Client: How can a nanobody grip bacterial acyl carrier protein at a site where exposed hydrophobic side chains lie among acidic and small polar ones?

The target sequence is: MKEIILSILLSIRPEAEFKQSVNFLEDGYLDSFDIIILVSELEKEFNILIPGEQVSPENFMNISTIVSLLDSLINK

The starting nanobody is: QVKLEESGGGLVQAGGSLRLSCAASGRGFSLYSMGWFRQTPGKERELVAAIRAGGDRTHYADSVKGRFTISRDNAKSTVYLQMNSLKPEDTAVYYCAALRDTSLRLYWGPGTQVTVSS

Predicted starting complex, target first:
């Protein structure tokens, strides 16, 4: 799962060091435009629907928080 | 904080054109990145196009590149999707979406139906 998420992130921002970041938003690696694209790519890859209220800084700040969000939506 | 309402959908023949509008009510439209998604029954929704808050970046799905154009008018608090060379495969409900950096909460409109007949 983490490797797939990293591949998606690099397709959006190839210059960013996502693996080393604990907060993508604070480090300036993603903005709201990038998050729209990321949501779409995650929904397509994992065949899920991410509710709008689940799109938040807490859920999207790093790879580990994205994994936790996806696990909760897949294993529901 | 923001309410979105799509318009401009309808029935059109293949090869035709439509322009969708998404009117935003609420403050700070210029701070929102905007997107158009579409969904057909039985399929996951897909991002069609996105435009950054400043209007300086756009993104398109490969399936619509060269045919669709996203734009925004901050004075009218409106985002547009110009759809040209429409195909039956473009038939879907089209949803407007909005997101800003500070909250990241993703807002959706109720959707507008686009039907392309052969």
């Amino acid at each position: 799962m983490k490797e797939i998420i990293l591949s998606i992130l690099l397709s959006i921002r190839p210059e960013a060091e996502f693996k080393q970041s604990v907060n993508f938003l604070e480090d300036g690696y993603l903005d709201s435009f990038d998050i729209i694209i990321l949501v779409s790519e995650l929904e397509k890859e994992f065949n899920i629907l991410i509710p709008g209220e689940q799109v938040s800084p807490e859920n999207f700040m790093n790879i580990s928080t994205i994994v936790s969000l996806l696990d909760s939506l897949i294993n529901k | 904080q923001v309410k979105l309402e799509e318009s401009g959908g309808g029935l059109v023949q293949a090869g035709g054109s439509l322009r969708l509008s998404c009117a935003a009510s609420g403050r700070g439209f210029s701070l929102y990145s905007m997107g158009w998604f579409r969904q057909t029954p039985g399929k996951e929704r897909e991002l069609v196009a996105a435009i950054r808050a400043g209007g300086d970046r756009t993104h398109y799905a490969d399936s619509v590149k060269g045919r669709f154009t996203i734009s925004r008018d901050n004075a009218k608090s409106t985002v547009y999707l110009q759809m040209n060379s429409l195909k039956p495969e473009d038939t879907a409900v089209y949803y407007c979406a909005a997101l800003r950096d500070t909250s990241l909460r993703l807002y959706w409109g109720p959707g507008t139906q686009v039907t392309v007949s052969s």

Consultant: It has to cover the greasy patches while satisfying the polar groups beside them. The structures and outcomes here are all unverified predictions from a model, not measurements. Numbering runs sequentially along each chain, without an antibody scheme.

Client: Each candidate modifies the incumbent, the best binder so far. G54 in CDR2 has no lasting target contact. Does G54->S strengthen binding?

Consultant: No, predicted binding stays about the same. Serine finds no partner either, so glycine remains.

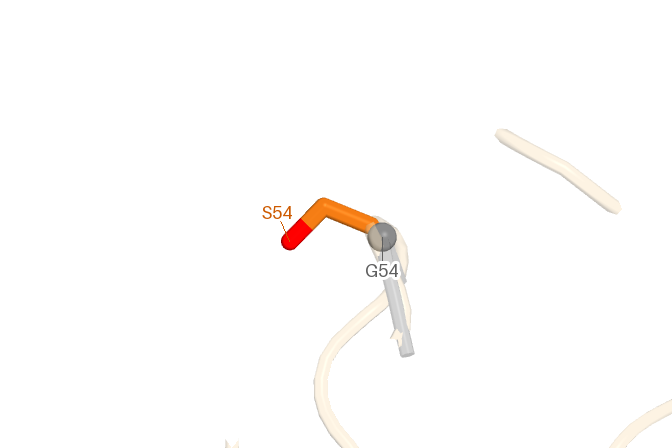
G54->S, with no target residue near enough to draw; close-ups show old side chains gray, new ones orange and target residues blue. Each close-up shows one of several predicted models, with close polar atoms joined by dashes; the discussion ignores those that don't recur across predictions.

Client: S33 in CDR1 nestles against target S32 and F33, hydrogen bonding to the former and to the latter's backbone. How does S33->F change affinity?

Consultant: Predicted affinity falls sharply, so serine stays. The ring touches target D31, S32 and F33 but cannot make those bonds, and binder R45 loses its hold on target L49 and I50. This spot probably needs something small and polar.

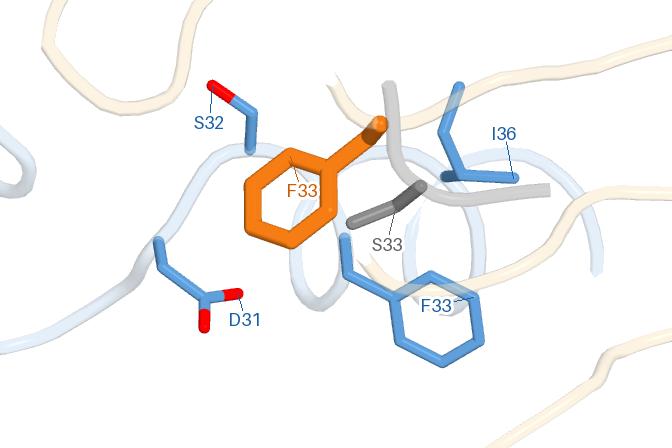
S33->F with target D31, S32, F33 and I36.

Client: R52 in CDR2 forms a salt bridge with target D31 and lies against F33, close to the like-charged R13. How would you classify binding after R52->W?

Consultant: Essentially unchanged in the prediction, and arginine stays. Tryptophan contacts D31 and F33, while binder R57 pairs with target D31 and D34, perhaps compensating for the lost bridge.

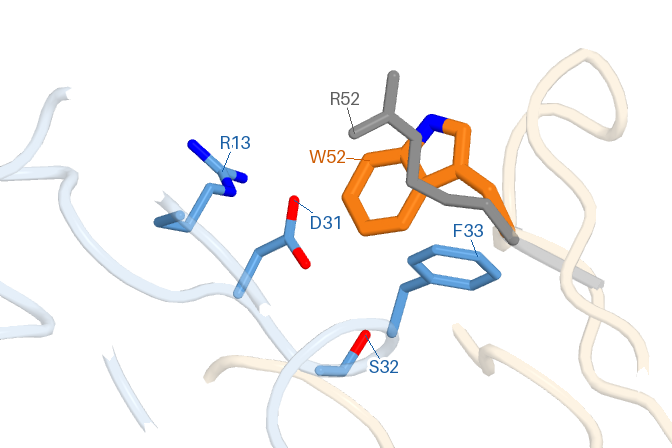
R52->W with target R13, D31, S32 and F33.

Client: Like S33, D101 in CDR3 hydrogen bonds to target S32, reaching both side chain and backbone. Do S33->P and D101->E together strengthen binding?

Consultant: No, predicted binding weakens, and both are dropped. Proline touches target S32, F33 and I36 without hydrogen bonding, and glutamate misses the S32 backbone. The thinner polar network may be responsible, though neither replacement can be blamed alone.

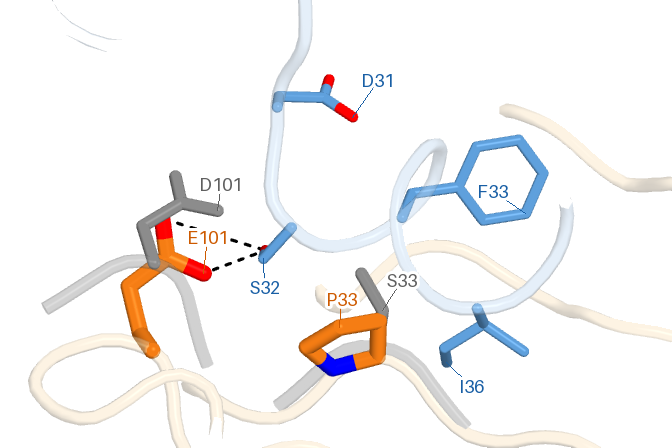
S33->P and D101->E with target D31, S32, F33 and I36.

Client: L99 in CDR3 rests on target S32, I35 and I36. What does L99->F do to affinity?

Consultant: Predicted affinity falls, so leucine stays. Phenylalanine loses I35, the binder shifts, and its S33 gives up its hydrogen bonds. The ring seems too bulky here.

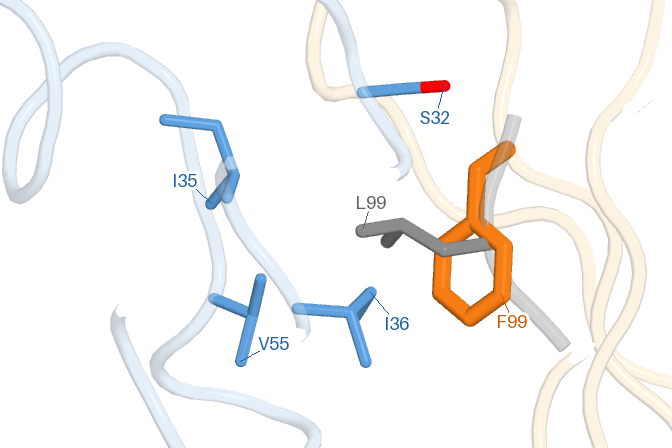
L99->F with target S32, I35, I36 and V55.

Client: M34 in CDR1 only grazes target I36. Is binding increased, decreased or unchanged by M34->I?

Consultant: About unchanged, by prediction. Isoleucine is just as peripheral and is not kept.

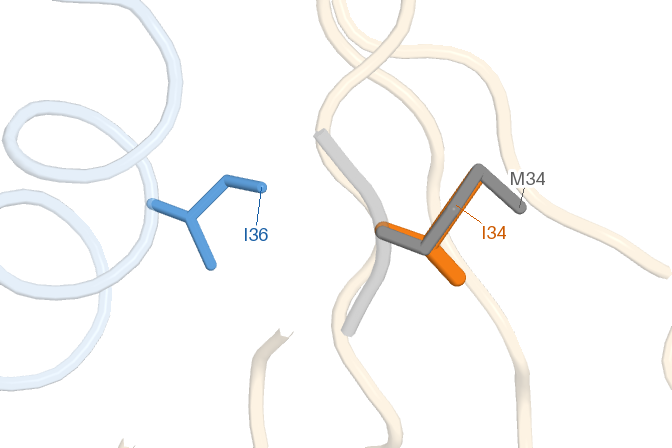
M34->I with target I36.

Client: A50 in CDR2 touches target F33. Does A50->P strengthen binding?

Consultant: No, modelled binding is similar, so alanine remains. Proline adds target I37, but binder H59 loses F33, possibly an even trade.

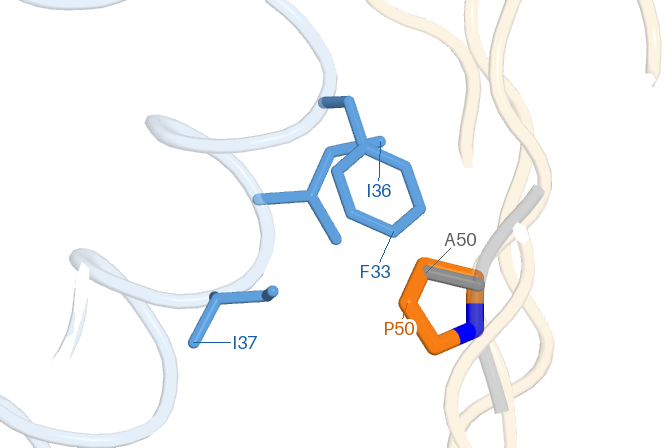
A50->P with target F33, I36 and I37.

Client: T102 in CDR3 hardly reaches target P57. How does affinity respond to T102->G?

Consultant: Predicted affinity rises, making this the incumbent. Glycine adds no contact itself, but binder L106 gains a backbone hydrogen bond with target G52. Glycine's flexibility may let the loop settle better.

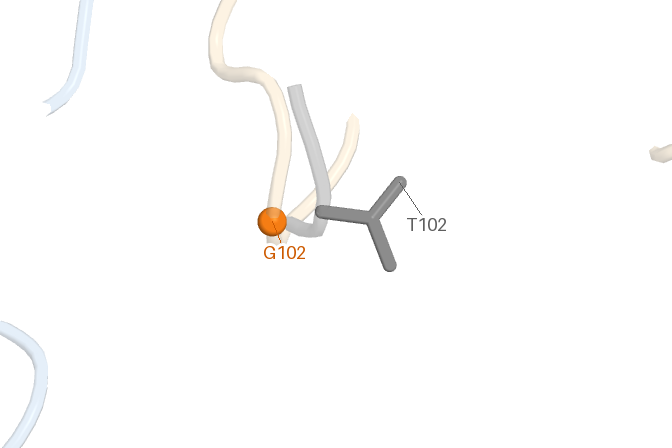
T102->G, with no target residue near enough to draw.

Client: That G102 still only skims target P57. How would you classify binding after G102->S?

Consultant: Decreased, in the model, so glycine stays. The contacts do not explain it, but with threonine and serine both behind glycine, the loop may prefer no side chain here.

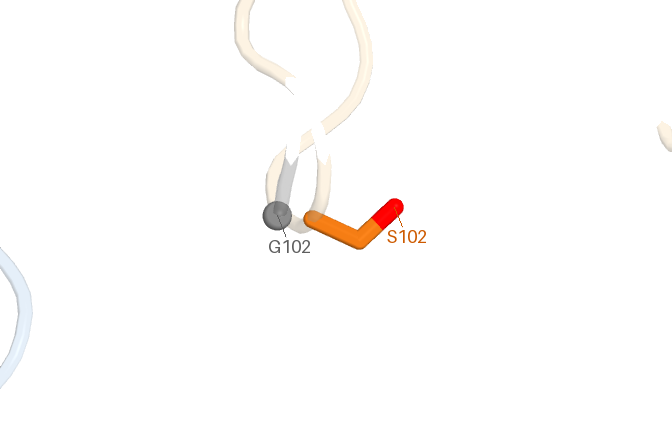
G102->S, with no target residue near enough to draw.

Client: R52 still engages target D31 and F33, while L99 now touches V55 as well as S32, I35 and I36. Does combining R52->W and L99->F strengthen binding?

Consultant: No, predicted binding is much weaker, and neither is kept. Tryptophan touches only F33, with binder R57 again taking up the acids, and phenylalanine loses V55. The earlier single replacements cast suspicion on phenylalanine, but tryptophan may contribute.

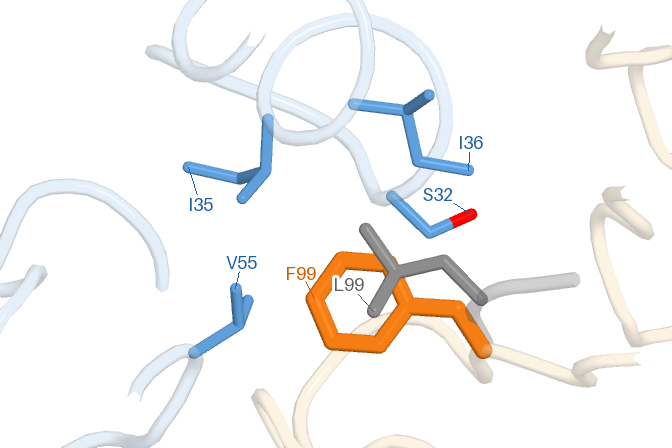
L99->F with target S32, I35, I36 and V55.

Client: In CDR2, R57 and H59 both lean on target F33, and H59 also on I37. What do R57->M and H59->L do to affinity?

Consultant: Predicted affinity falls, so the pair is discarded. Methionine keeps F33, while leucine holds only I37. Reduced cover of F33, or less positive charge near an acidic target, could explain it.

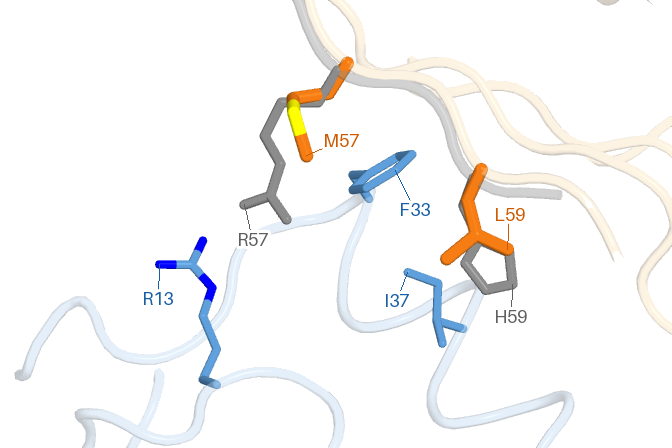
R57->M and H59->L with target R13, F33 and I37.

Client: M34 still grazes target I36, and L99 spans S32, I35, I36 and V55. How would you classify binding after M34->L with L99->S?

Consultant: Increased, by prediction, and both enter the incumbent. Leucine remains marginal and serine touches only target S32. Binder L104 gains a backbone hydrogen bond with target S56 and binder R105 meets P57, although L106 loses its bond to target G52. A smaller residue 99 may let CDR3 resettle, but the two replacements' effects cannot be separated.

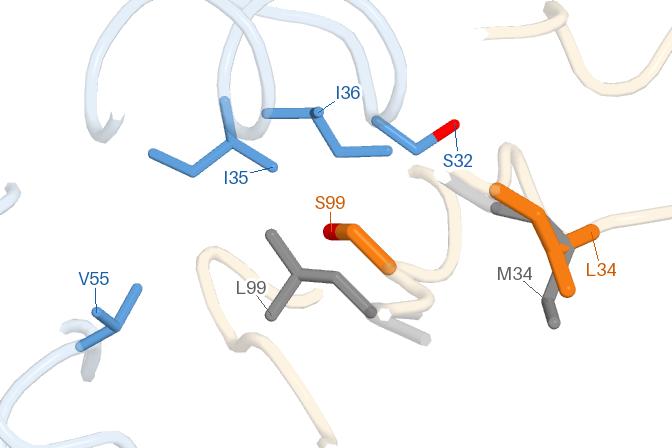
M34->L and L99->S with target S32, I35, I36 and V55.

Client: R105 in CDR3 lies against target S56 and P57. Does R105->G strengthen binding?

Consultant: Yes, predicted binding strengthens, giving a new incumbent. Glycine makes a backbone hydrogen bond with target V55, while binder L104 loses its bond to S56. Binder S99 now touches target I36 and bonds to S32 through its own backbone. Arginine may have hindered this pairing with V55.

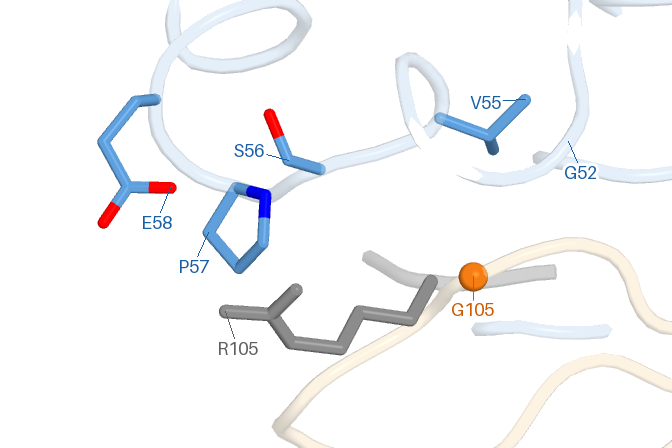
R105->G with target G52, V55, S56, P57 and E58.

Client: Given those S99 contacts with target S32 and I36, how does S99->D change affinity?

Consultant: Predicted affinity falls steeply, so serine stays. Aspartate touches both residues but loses the hydrogen bond. Burying a charge beside an isoleucine, on an already acidic target, is probably costly.

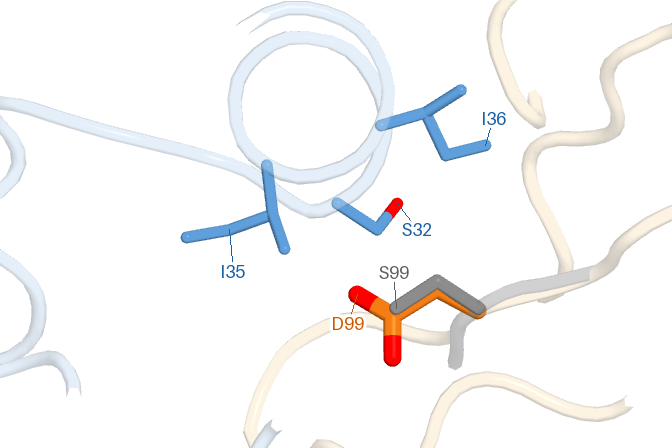
S99->D with target S32, I35 and I36.

Client: S99 keeps those contacts, and D101 bonds to target S32 despite the nearby negative D31. How would you classify binding after S99->G with D101->S?

Consultant: Greatly decreased, in the model, and both are rejected. Glycine keeps the backbone bond but loses the packing, S101 scarcely reaches target S32, and binder G105 loses V55. Any relief of charge repulsion seems outweighed, though the blame cannot be divided.

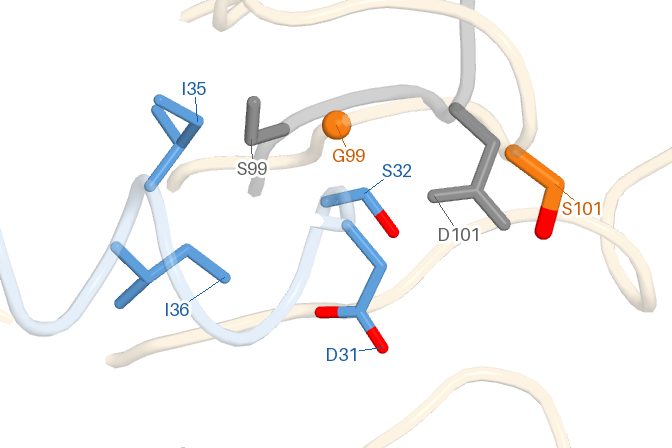
S99->G and D101->S with target D31, S32, I35 and I36.

Client: G105 holds target V55 backbone to backbone. Does G105->Q strengthen binding?

Consultant: No, predicted binding stays about level, so glycine remains. Glutamine keeps that bond and touches target E53, while binder S99 loses S32. The pairing apparently does not require glycine.

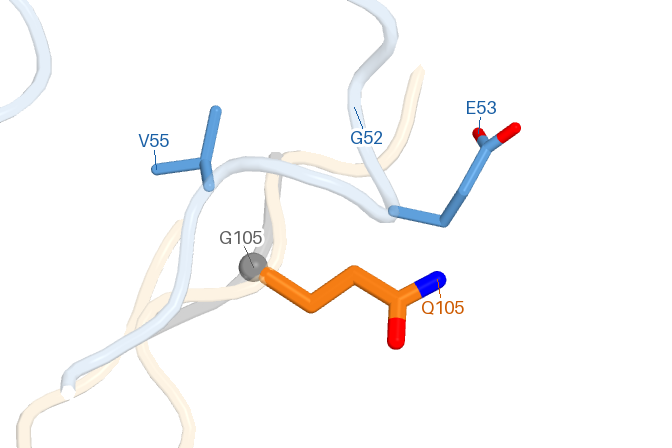
G105->Q with target G52, E53 and V55.

Client: Which design is best overall, and what does this target want?

Consultant: The best carries M34->L, L99->S, T102->G and R105->G. It is predicted to bind far better than the start, with a confidently modelled interface.

Its sequence is: QVKLEESGGGLVQAGGSLRLSCAASGRGFSLYSLGWFRQTPGKERELVAAIRAGGDRTHYADSVKGRFTISRDNAKSTVYLQMNSLKPEDTAVYYCAASRDGSLGLYWGPGTQVTVSS

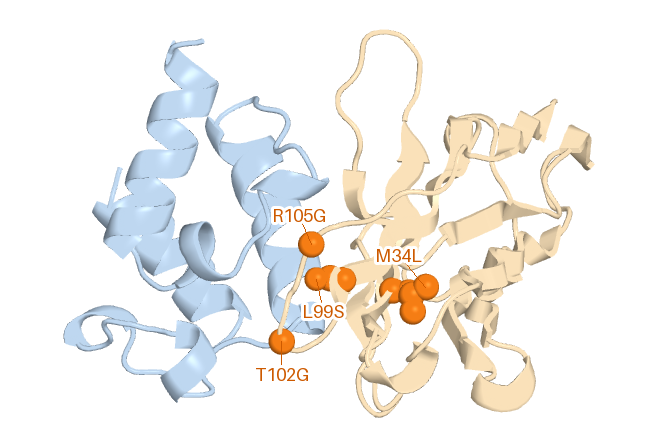
The whole final complex, target pale blue and binder pale orange, with side chains that differ from the start as orange spheres.

Consultant: The predictions favor short hydrogen-bonding side chains, binder S33 and D101, around target S32. Binder A50, R52, R57 and H59 surround target F33, while framework F37 and L47 cover the patch at target I36 and I37. Binder R45 and R52 pair with target E43 and D31, though tryptophan alone is tolerated at 52.

In CDR3, they favor small, neutral serine at 99, alongside L34 in CDR1, with glycine at 102 and glycine or glutamine at 105. Hydrophobic L104 and L106 cover target L25, I35, P57 and V55, while the loop's backbone pairs with G52 and V55. They argue against phenylalanine at binder positions 33 or 99, negative charge at 99, and trading away the hydrogen bonds to target S32.